# Fitting a nanobody to a tail assembly protein

This site on a tail assembly protein poses a mixed chemical problem: arginines and an aspartate lie among nonpolar side chains, so a binder has to cover greasy surface while accommodating charges of both signs. All structures and binding effects here are computed predictions, not laboratory measurements.

Target sequence: MTDEPRIYMRHARALGYCSRGSERLAERVGITYQQFLQEGYPVSLAMQSDNPLLRRAAELALDEWNKENGNG

Starting nanobody: EVQLVESGGGLVQPGRSLTLSCAASGFDFDDEIIGWYRQAPGKQRELVAAIDDFISVYADSVKGRFTISRDNAKNSIYLQMNSLRPEDTALYYCALWLPIGPSVPGRYNIYWGQGTQVTVSS

Co-folded model of the target and the binder:
Amino acid sequence: MTDEPRIYMRHARALGYCSRGSERLAERVGITYQQFLQEGYPVSLAMQSDNPLLRRAAELALDEWNKENGNG
Amino acid sequence: EVQLVESGGGLVQPGRSLTLSCAASGFDFDDEIIGWYRQAPGKQRELVAAIDDFISVYADSVKGRFTISRDNAKNSIYLQMNSLRPEDTALYYCALWLPIGPSVPGRYNIYWGQGTQVTVSS
């Protein structure tokens, strides 16, 4: 849990997703918007989804995580 | 029954524009996701663009050149393709993601159109 990349609101915002669209994405994977805001959502689970909007956010989060963990 | 009918493909010269259309029927536009994939010969099918009621997303290779839009009154989505390049040559598919149901969140039935060919060549 502690060593996996997670999607946070900043990733959704970087893609231009509005708050209502981000809330809808959370609902689509069975979590509340509040849970998403507090904890984020695991990239590993998002990559198992067929939802293209969610997967794009996961790709962004993974890229960020790799850069931070590869080059600090 | 769900039906997706693409149109608007053709042969164009590099730098030109095309608009693809996808007419959808057999469901009401509401909580679904719809978009465009493409497949070039010898390559895997790739996402081009997708849209729901609130947000849209694009592949990096088309961002700034292609625009997806939605007209709920006509049950249609569109892909405006500007500044076309030979590497955009592919069969373009309309795709629909319908949720399976509340007991399987994050899972979808995916429906595909037959595709419309776009060829960008001198």
């Amino acid at each position: 849990m502690t060593d996996e990349p997670r999607i946070y609101m900043r990733h959704a915002r970087a893609l231009g997703y509005c708050s209502r669209g981000s809330e809808r994405l959370a609902e689509r994977v069975g979590i509340t918007y509040q849970q998403f805001l507090q904890e984020g959502y695991p990239v590993s689970l998002a990559m198992q989804s067929d939802n293209p909007l969610l997967r794009r956010a996961a790709e962004l989060a993974l890229d960020e995580w790799n850069k931070e963990n590869g080059n600090g | 029954e769900v039906q997706l009918v693409e149109s608007g493909g053709g042969l164009v010269q590099p730098g030109r524009s095309l608009t693809l259309s996808c007419a959808a029927s057999g469901f009401d536009f509401d909580d679904e996701i719809i978009g465009w994939y493409r497949q070039a010969p010898g390559k895997q099918r790739e996402l081009v663009a997708a849209i729901d009621d609130f947000i849209s997303v694009y592949a990096d290779s088309v961002k700034g050149r292609f625009t997806i839009s939605r007209d709920n009154a006509k049950n249609s989505i569109y892909l405006q393709m500007n500044s076309l390049r030979p590497e955009d040559t592919a069969l373009y598919y309309c795709a629909l993601w319908l949720p399976i149901g509340p007991s399987v969140p994050g899972r979808y039935n995916i429906y595909w159109g037959q595709g419309t060919q776009v060829t960008v060549s001198s």

Numbering runs sequentially along each chain and follows no antibody scheme. Initially, the binder's CDR1 loop meets target R24, R28 and N51 to L53. CDR2 spans target Y17 to R28 and reaches L53 and R56, while CDR3 lies along target R28, V29 and S49 to P52.

Each design makes substitutions in the parent, meaning the best binder so far. Only improvements are carried forward.

## Design 1: G106F

What happens to binding if we go with G106F?

Result: Predicted binding is roughly unchanged. In CDR3, glycine uses its backbone to hydrogen-bond with target R28 and S49. Phenylalanine keeps the S49 bond and rests against target V29 and S49, but gives up the R28 bond. The gain and loss may cancel.

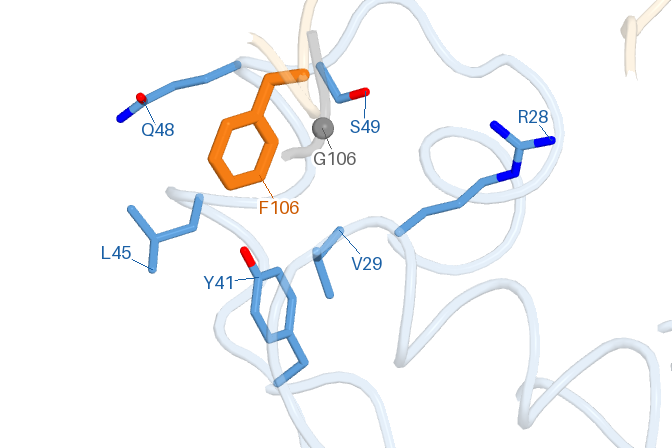
G106F is shown near target R28, V29 and S49, with the old side chain gray, the new one orange and target residues blue. Each close-up shows one of several predicted models, with close polar atoms joined by dashes; some don't hold up in repeat predictions, and the text doesn't count them.

## Design 2: I55P

Is there any binding benefit from I55P?

Result: None; it is a predicted liability. I55 in CDR2 covers target Y17, G21 and L53, whereas the proline variant cannot be placed reliably. Proline's shorter reach and constrained backbone may both be responsible.

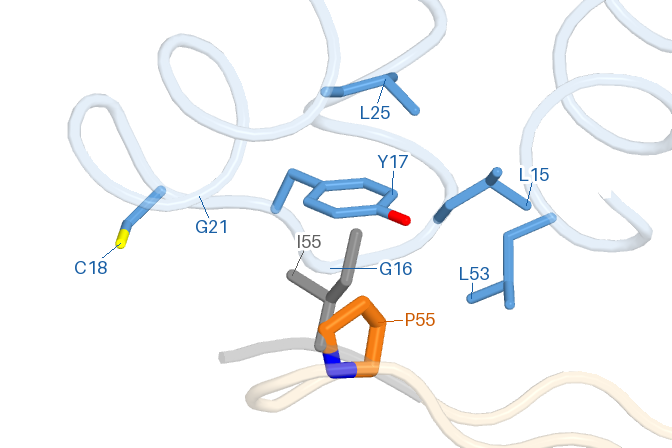
I55P appears beside target Y17, G21 and L53.

## Design 3: G106I

Does the G106I variant bind better or worse than the parent?

Result: Better; modelled binding improves, and G106I is carried forward. Isoleucine nestles against target V29, Q48 and S49. Its backbone keeps the S49 hydrogen bond and trades the one with target R28 for one with D50. Since phenylalanine brings no gain here, shape probably matters more than nonpolar bulk alone.

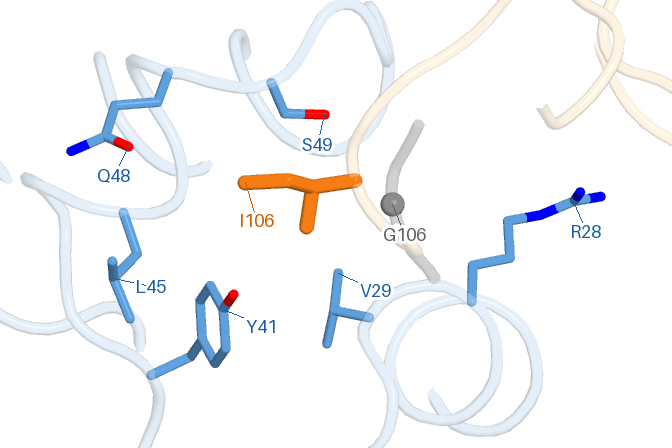
G106I is drawn with target V29, Q48 and S49.

## Design 4: I33Y

If we introduce I33Y, what happens to binding?

Result: Predicted binding decreases sharply. I33 in CDR1 sits among target R28, P52 and L53. With tyrosine, no dependable arrangement emerges, which suggests that this space cannot accept a large ring with a polar tip.

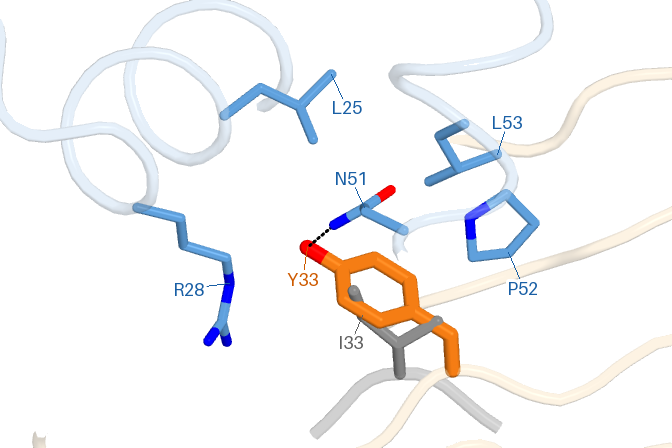
I33Y is shown among target R28, P52 and L53.

## Design 5: Y108H

Is the Y108H variant worse at binding than the parent?

Result: Yes, it is predicted to be worse. Y108 in CDR3 lies against target D50 and N51. Histidine preserves that packing and a backbone hydrogen bond to D50, but its side chain bonds to D50 instead of N51. The smaller, more polar ring may cover this target loop less well.

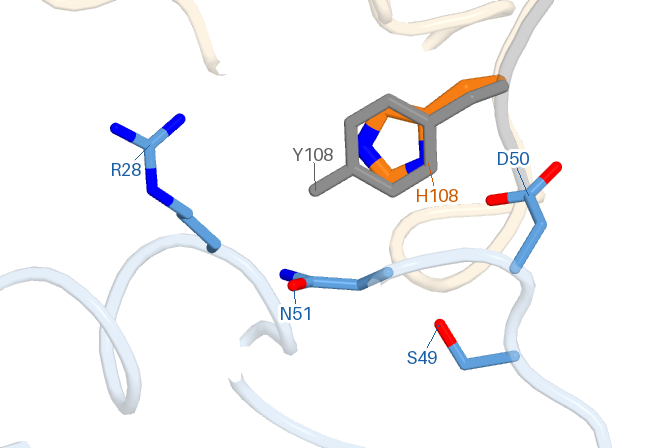
Y108H appears with target D50 and N51.

## Design 6: D52T and F54S

What happens to binding if we go with D52T and F54S?

Result: Computed binding gets much weaker. In CDR2, threonine still touches target L53 but cannot replace the aspartate's salt bridge to target R28. Serine only grazes the helix where phenylalanine covers target R20, G21 and R24. Both losses plausibly matter, though this design cannot separate them.

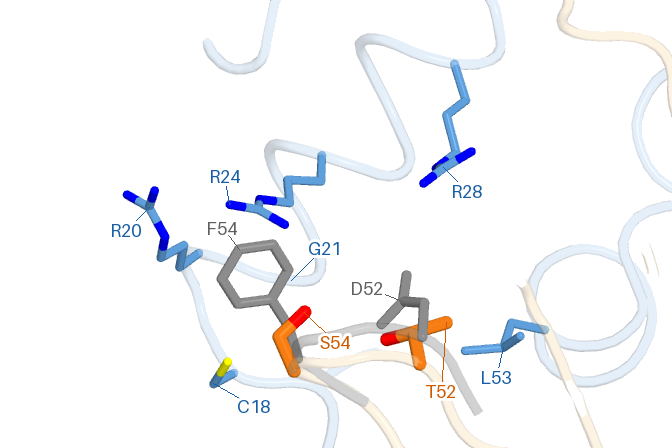
D52T and F54S are shown with target R20, G21, R24, R28 and L53.

## Design 7: R107Q and Y108T

Is there any binding benefit from R107Q with Y108T?

Result: None; the pair is a modelled liability. Binder R107 gives up its salt bridge to target D50, and T108 scarcely reaches target D50 and N51, where tyrosine packs and hydrogen-bonds. Binder I106 also loses its backbone bond to D50, so CDR3 seems to loosen along this loop.

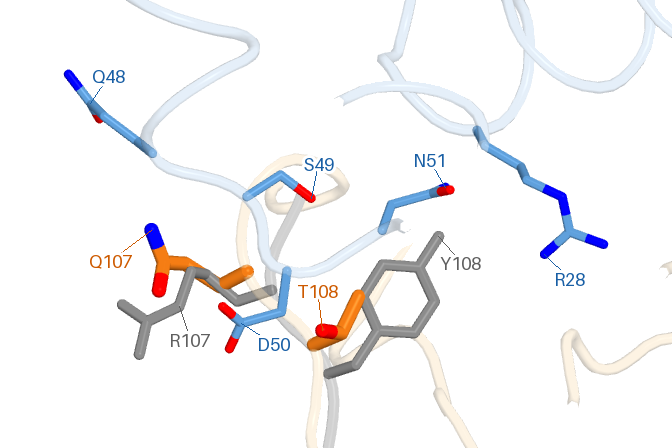
R107Q and Y108T appear near target Q48, D50 and N51.

## Design 8: I33V and Y108F

Does the variant with I33V and Y108F bind better or worse than the parent?

Result: Worse; predicted binding drops. Valine retains target P52 and L53 but falls short of R28. Phenylalanine keeps the tyrosine's packing but has no hydroxyl to bond with target N51. Either small deletion could explain the drop.

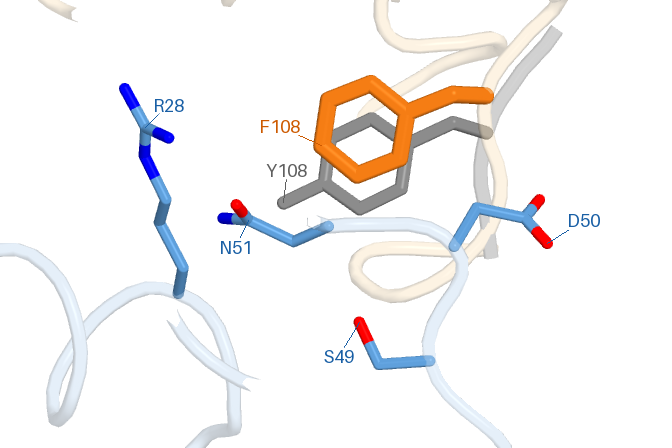
Y108F is drawn beside target D50 and N51.

## Design 9: D52S

Suppose we introduce D52S: what happens to binding?

Result: Binding is expected to decrease. Neutral serine forfeits the salt bridge to target R28 and only brushes L53. Binder D31 also loses its backbone bond to R28, and binder I33 its packing there, suggesting that D52 holds this arginine in place for other partners.

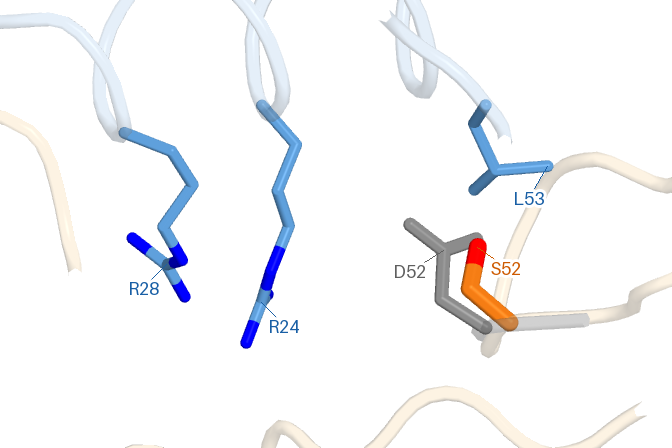
D52S is shown with target R24, R28 and L53.

## Design 10: P105Y

Is the P105Y variant worse at binding than the parent?

Result: Yes, modelled binding is worse. This CDR3 proline rests on target V29. Tyrosine instead packs and forms a backbone hydrogen bond with target R28, while binder I106 loses target Q48. The new contacts may not repay the loss of proline's control over loop shape.

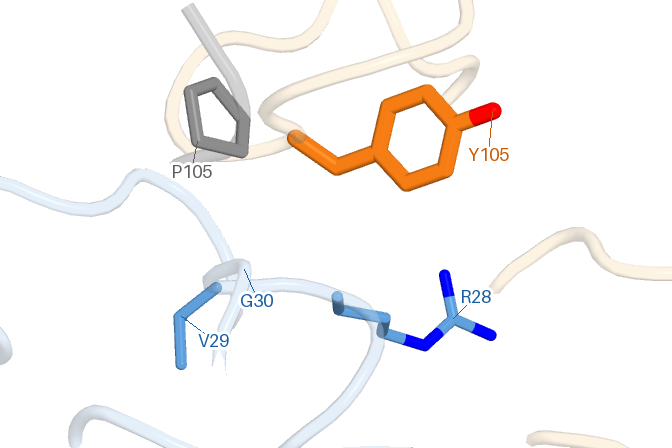
P105Y appears near target R28, V29 and G30.

## Design 11: I110Y

What happens to binding if we go with I110Y?

Result: Predicted binding gets weaker. I110 in CDR3 only skims target D50, and tyrosine finds no lasting partner, so local contacts explain little. The cost may be indirect: amid other shifts, binder I33 loses its packing against target R28 and L53.

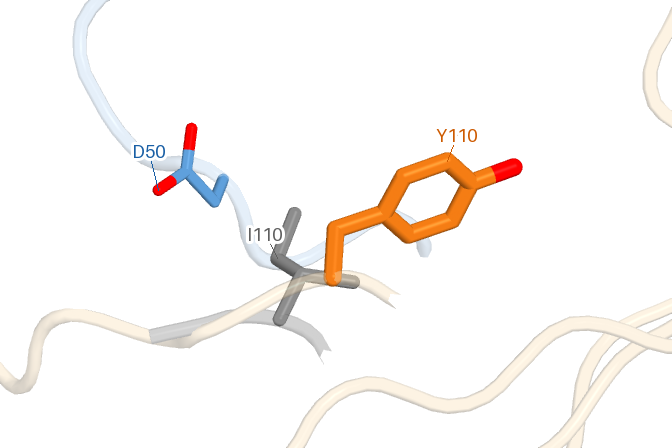
I110Y is shown with target D50.

## Design 12: I55P

Is there any binding benefit from I55P now that the parent carries G106I?

Result: None; it is a large predicted liability. Proline touches target G16 and Y17, abandoning isoleucine's contacts with G21 and L53. Neighbouring binder F54 comes away from target R20, G21 and R24. CDR2 apparently rearranges, and its new polar contacts with target Y17 and R24 do not compensate.

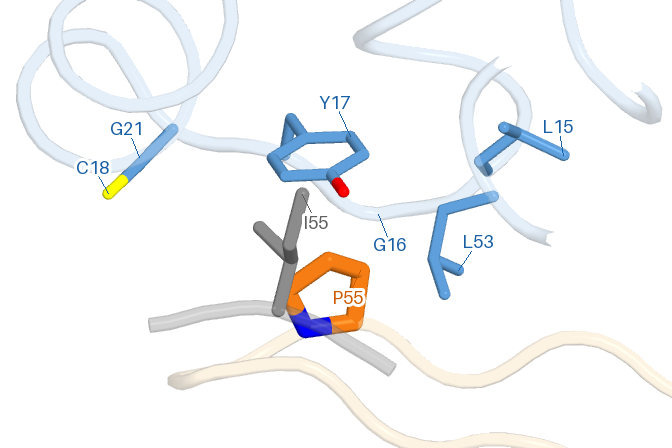
I55P is drawn with target G16, Y17, G21 and L53.

## Design 13: R107L

Does the R107L variant bind better or worse than the parent?

Result: Neither; computed binding is about the same, and the parent stays. Leucine loses the salt bridge to target D50 and just brushes Q48. Backbone bonds from binder I106 and Y108 to D50 also disappear, so the contacts do not explain the tie. It does hint that Y108T is the costlier substitution in design 7.

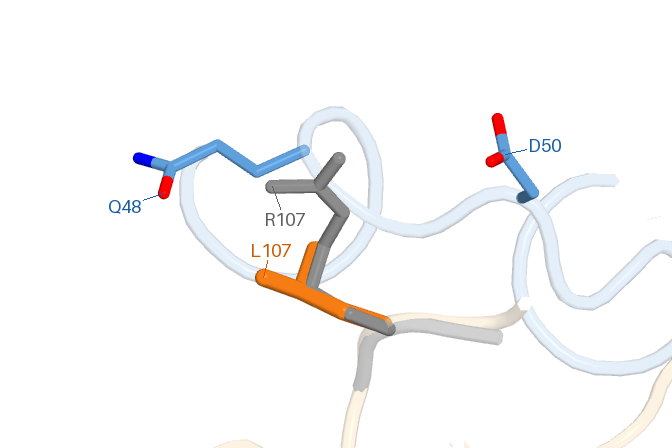
R107L appears beside target Q48 and D50.

## Design 14: I33D and V57Y

If we introduce I33D and V57Y, what happens to binding?

Result: Predicted binding decreases steeply. In the parent, I33 touches target R28, P52 and L53, while V57 in CDR2 touches target L53 and R56. The variant has no trustworthy placement. A charge against nonpolar surface, crowding by tyrosine, or both could be the cause.

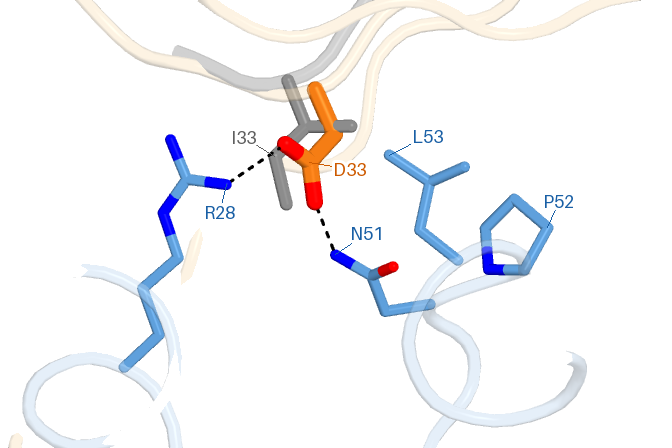
I33D is shown among target R28, P52 and L53.

## Design 15: P105L

Is the P105L variant worse at binding than the parent?

Result: Yes, it is predicted to be far worse. Leucine leaves target V29 and hardly meets R28, while binder I106 loses target Q48 and binder Y108 its backbone bond to target D50. As with tyrosine, the spreading changes suggest that proline shapes the loop.

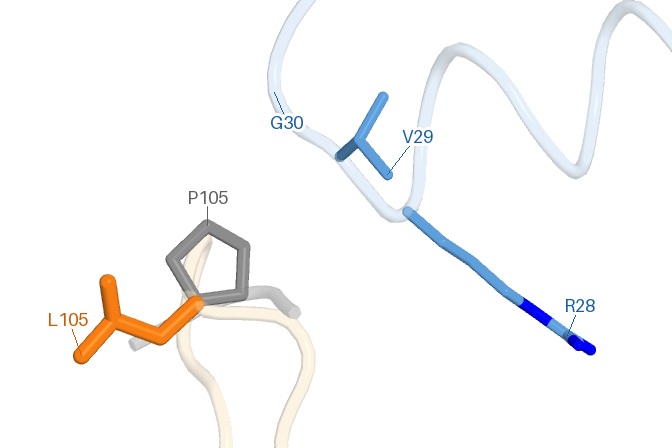
P105L is drawn near target R28, V29 and G30.

## Design 16: V57A and V104T

What happens to binding if we go with V57A and V104T?

Result: Modelled binding improves, and both substitutions join the parent. Alanine keeps target R56 and exchanges L53 for Y17. In CDR3, threonine meets target G30, where valine has no stable contact. Binder I55 also gains target L25. A smaller side chain at 57 may let CDR2 settle closer, but neither substitution is tested alone.

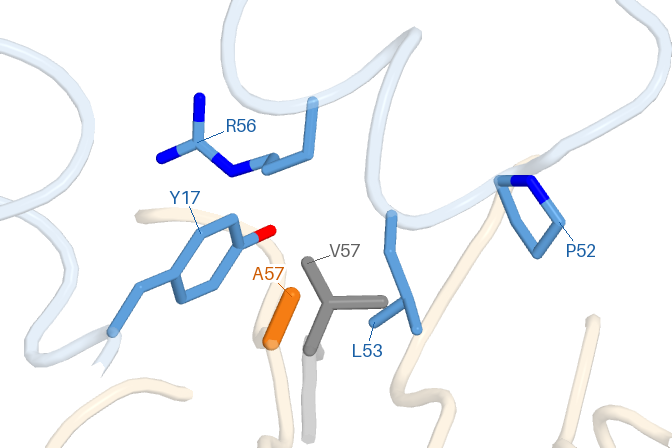
V57A appears with target Y17, L53 and R56.

## Design 17: P105A

Is there any binding benefit from P105A?

Result: None; it is a computed liability. Alanine loses target V29 and only grazes R28, and the salt bridge from binder D52 to R28 breaks. Small, aliphatic and aromatic replacements all fall short, pointing to proline's backbone constraint as the likely asset.

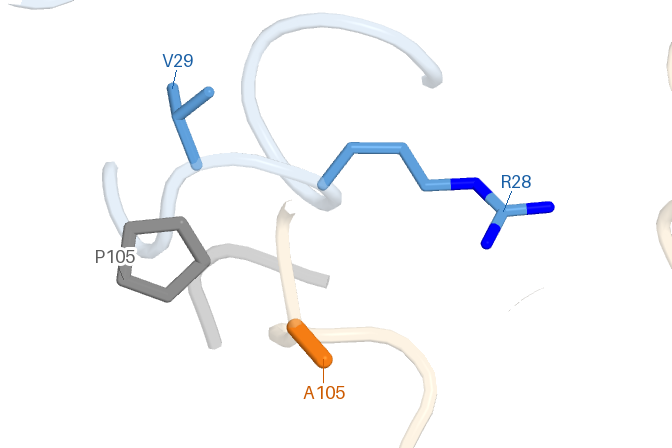
P105A is shown beside target R28 and V29.

## Design 18: E32K

Does the E32K variant bind better or worse than the parent?

Result: Better; predicted binding improves, and E32K is kept. Neither side chain at this CDR1 position steadily touches the target, so direct contacts offer no explanation. Binder D31 regains a backbone hydrogen bond to target R28, while binder I33 loses target N51. Reversing a charge in this acidic loop may subtly reposition it.

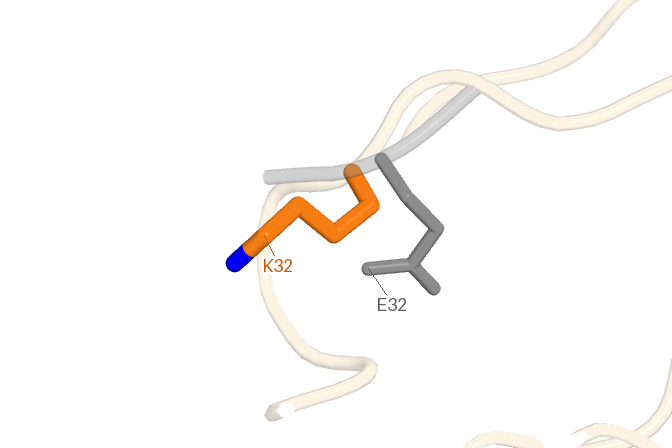
E32K is shown with no target residue near enough to draw.

## Design 19: I55E and Y108E

Suppose we introduce I55E and Y108E: what happens to binding?

Result: Binding is expected to decrease greatly. The parent's I55 covers target Y17, G21 and L53, and its Y108 lies on target D50 and N51. The variant's placement is too uncertain to assign contacts. Burying a charge at 55 and repelling target D50 from 108 are both plausible costs.

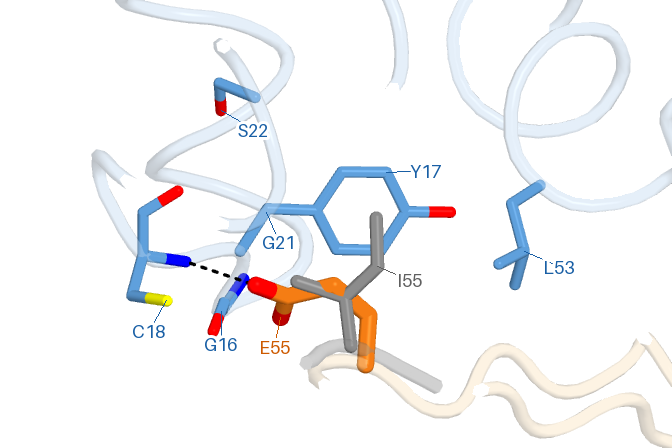
I55E appears near target Y17, G21 and L53.

## The resulting binder

The best design overall is design 18, carrying E32K, V57A, V104T and G106I. It is predicted to bind far better than the starting nanobody, and its interface is modelled with confidence.

Final sequence: EVQLVESGGGLVQPGRSLTLSCAASGFDFDDKIIGWYRQAPGKQRELVAAIDDFISAYADSVKGRFTISRDNAKNSIYLQMNSLRPEDTALYYCALWLPIGPSTPIRYNIYWGQGTQVTVSS

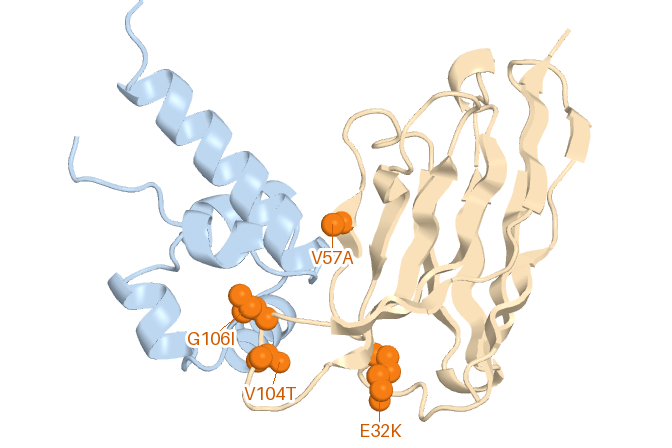
The final complex shows the target in pale blue and the binder in pale orange, with side chains that differ from the start as orange spheres.

## What this target wants from a binder

The predictions favor closely fitted nonpolar side chains bordered by complementary charges. Binder I33 and I55 flank target L53, L47 and A50 cover target P52, and F54 lies over the helix at target G21. Acidic binder residues meet the target's arginines: D31 pairs with R24 and R28, D52 with R28, and D60 with R56, although only D52 is probed by substitution.

In CDR3, the predictions favor proline at 105, probably for loop shape, isoleucine at 106 against target V29, Q48 and S49, and tyrosine at 108 over target D50 and N51. The untested binder W97 also contacts that target loop, while position 107 tolerates leucine. Alanine at 57 with threonine at 104 is favored as a pair, and lysine at 32 seems to help indirectly.

The same predictions argue against tyrosine at 33 or 110, proline at 55, and giving up D52 or P105. More tentatively, since the evidence comes from paired substitutions, they discourage shrinking F54 or placing acids at 33, 55 or 108, however rich in arginine the site is.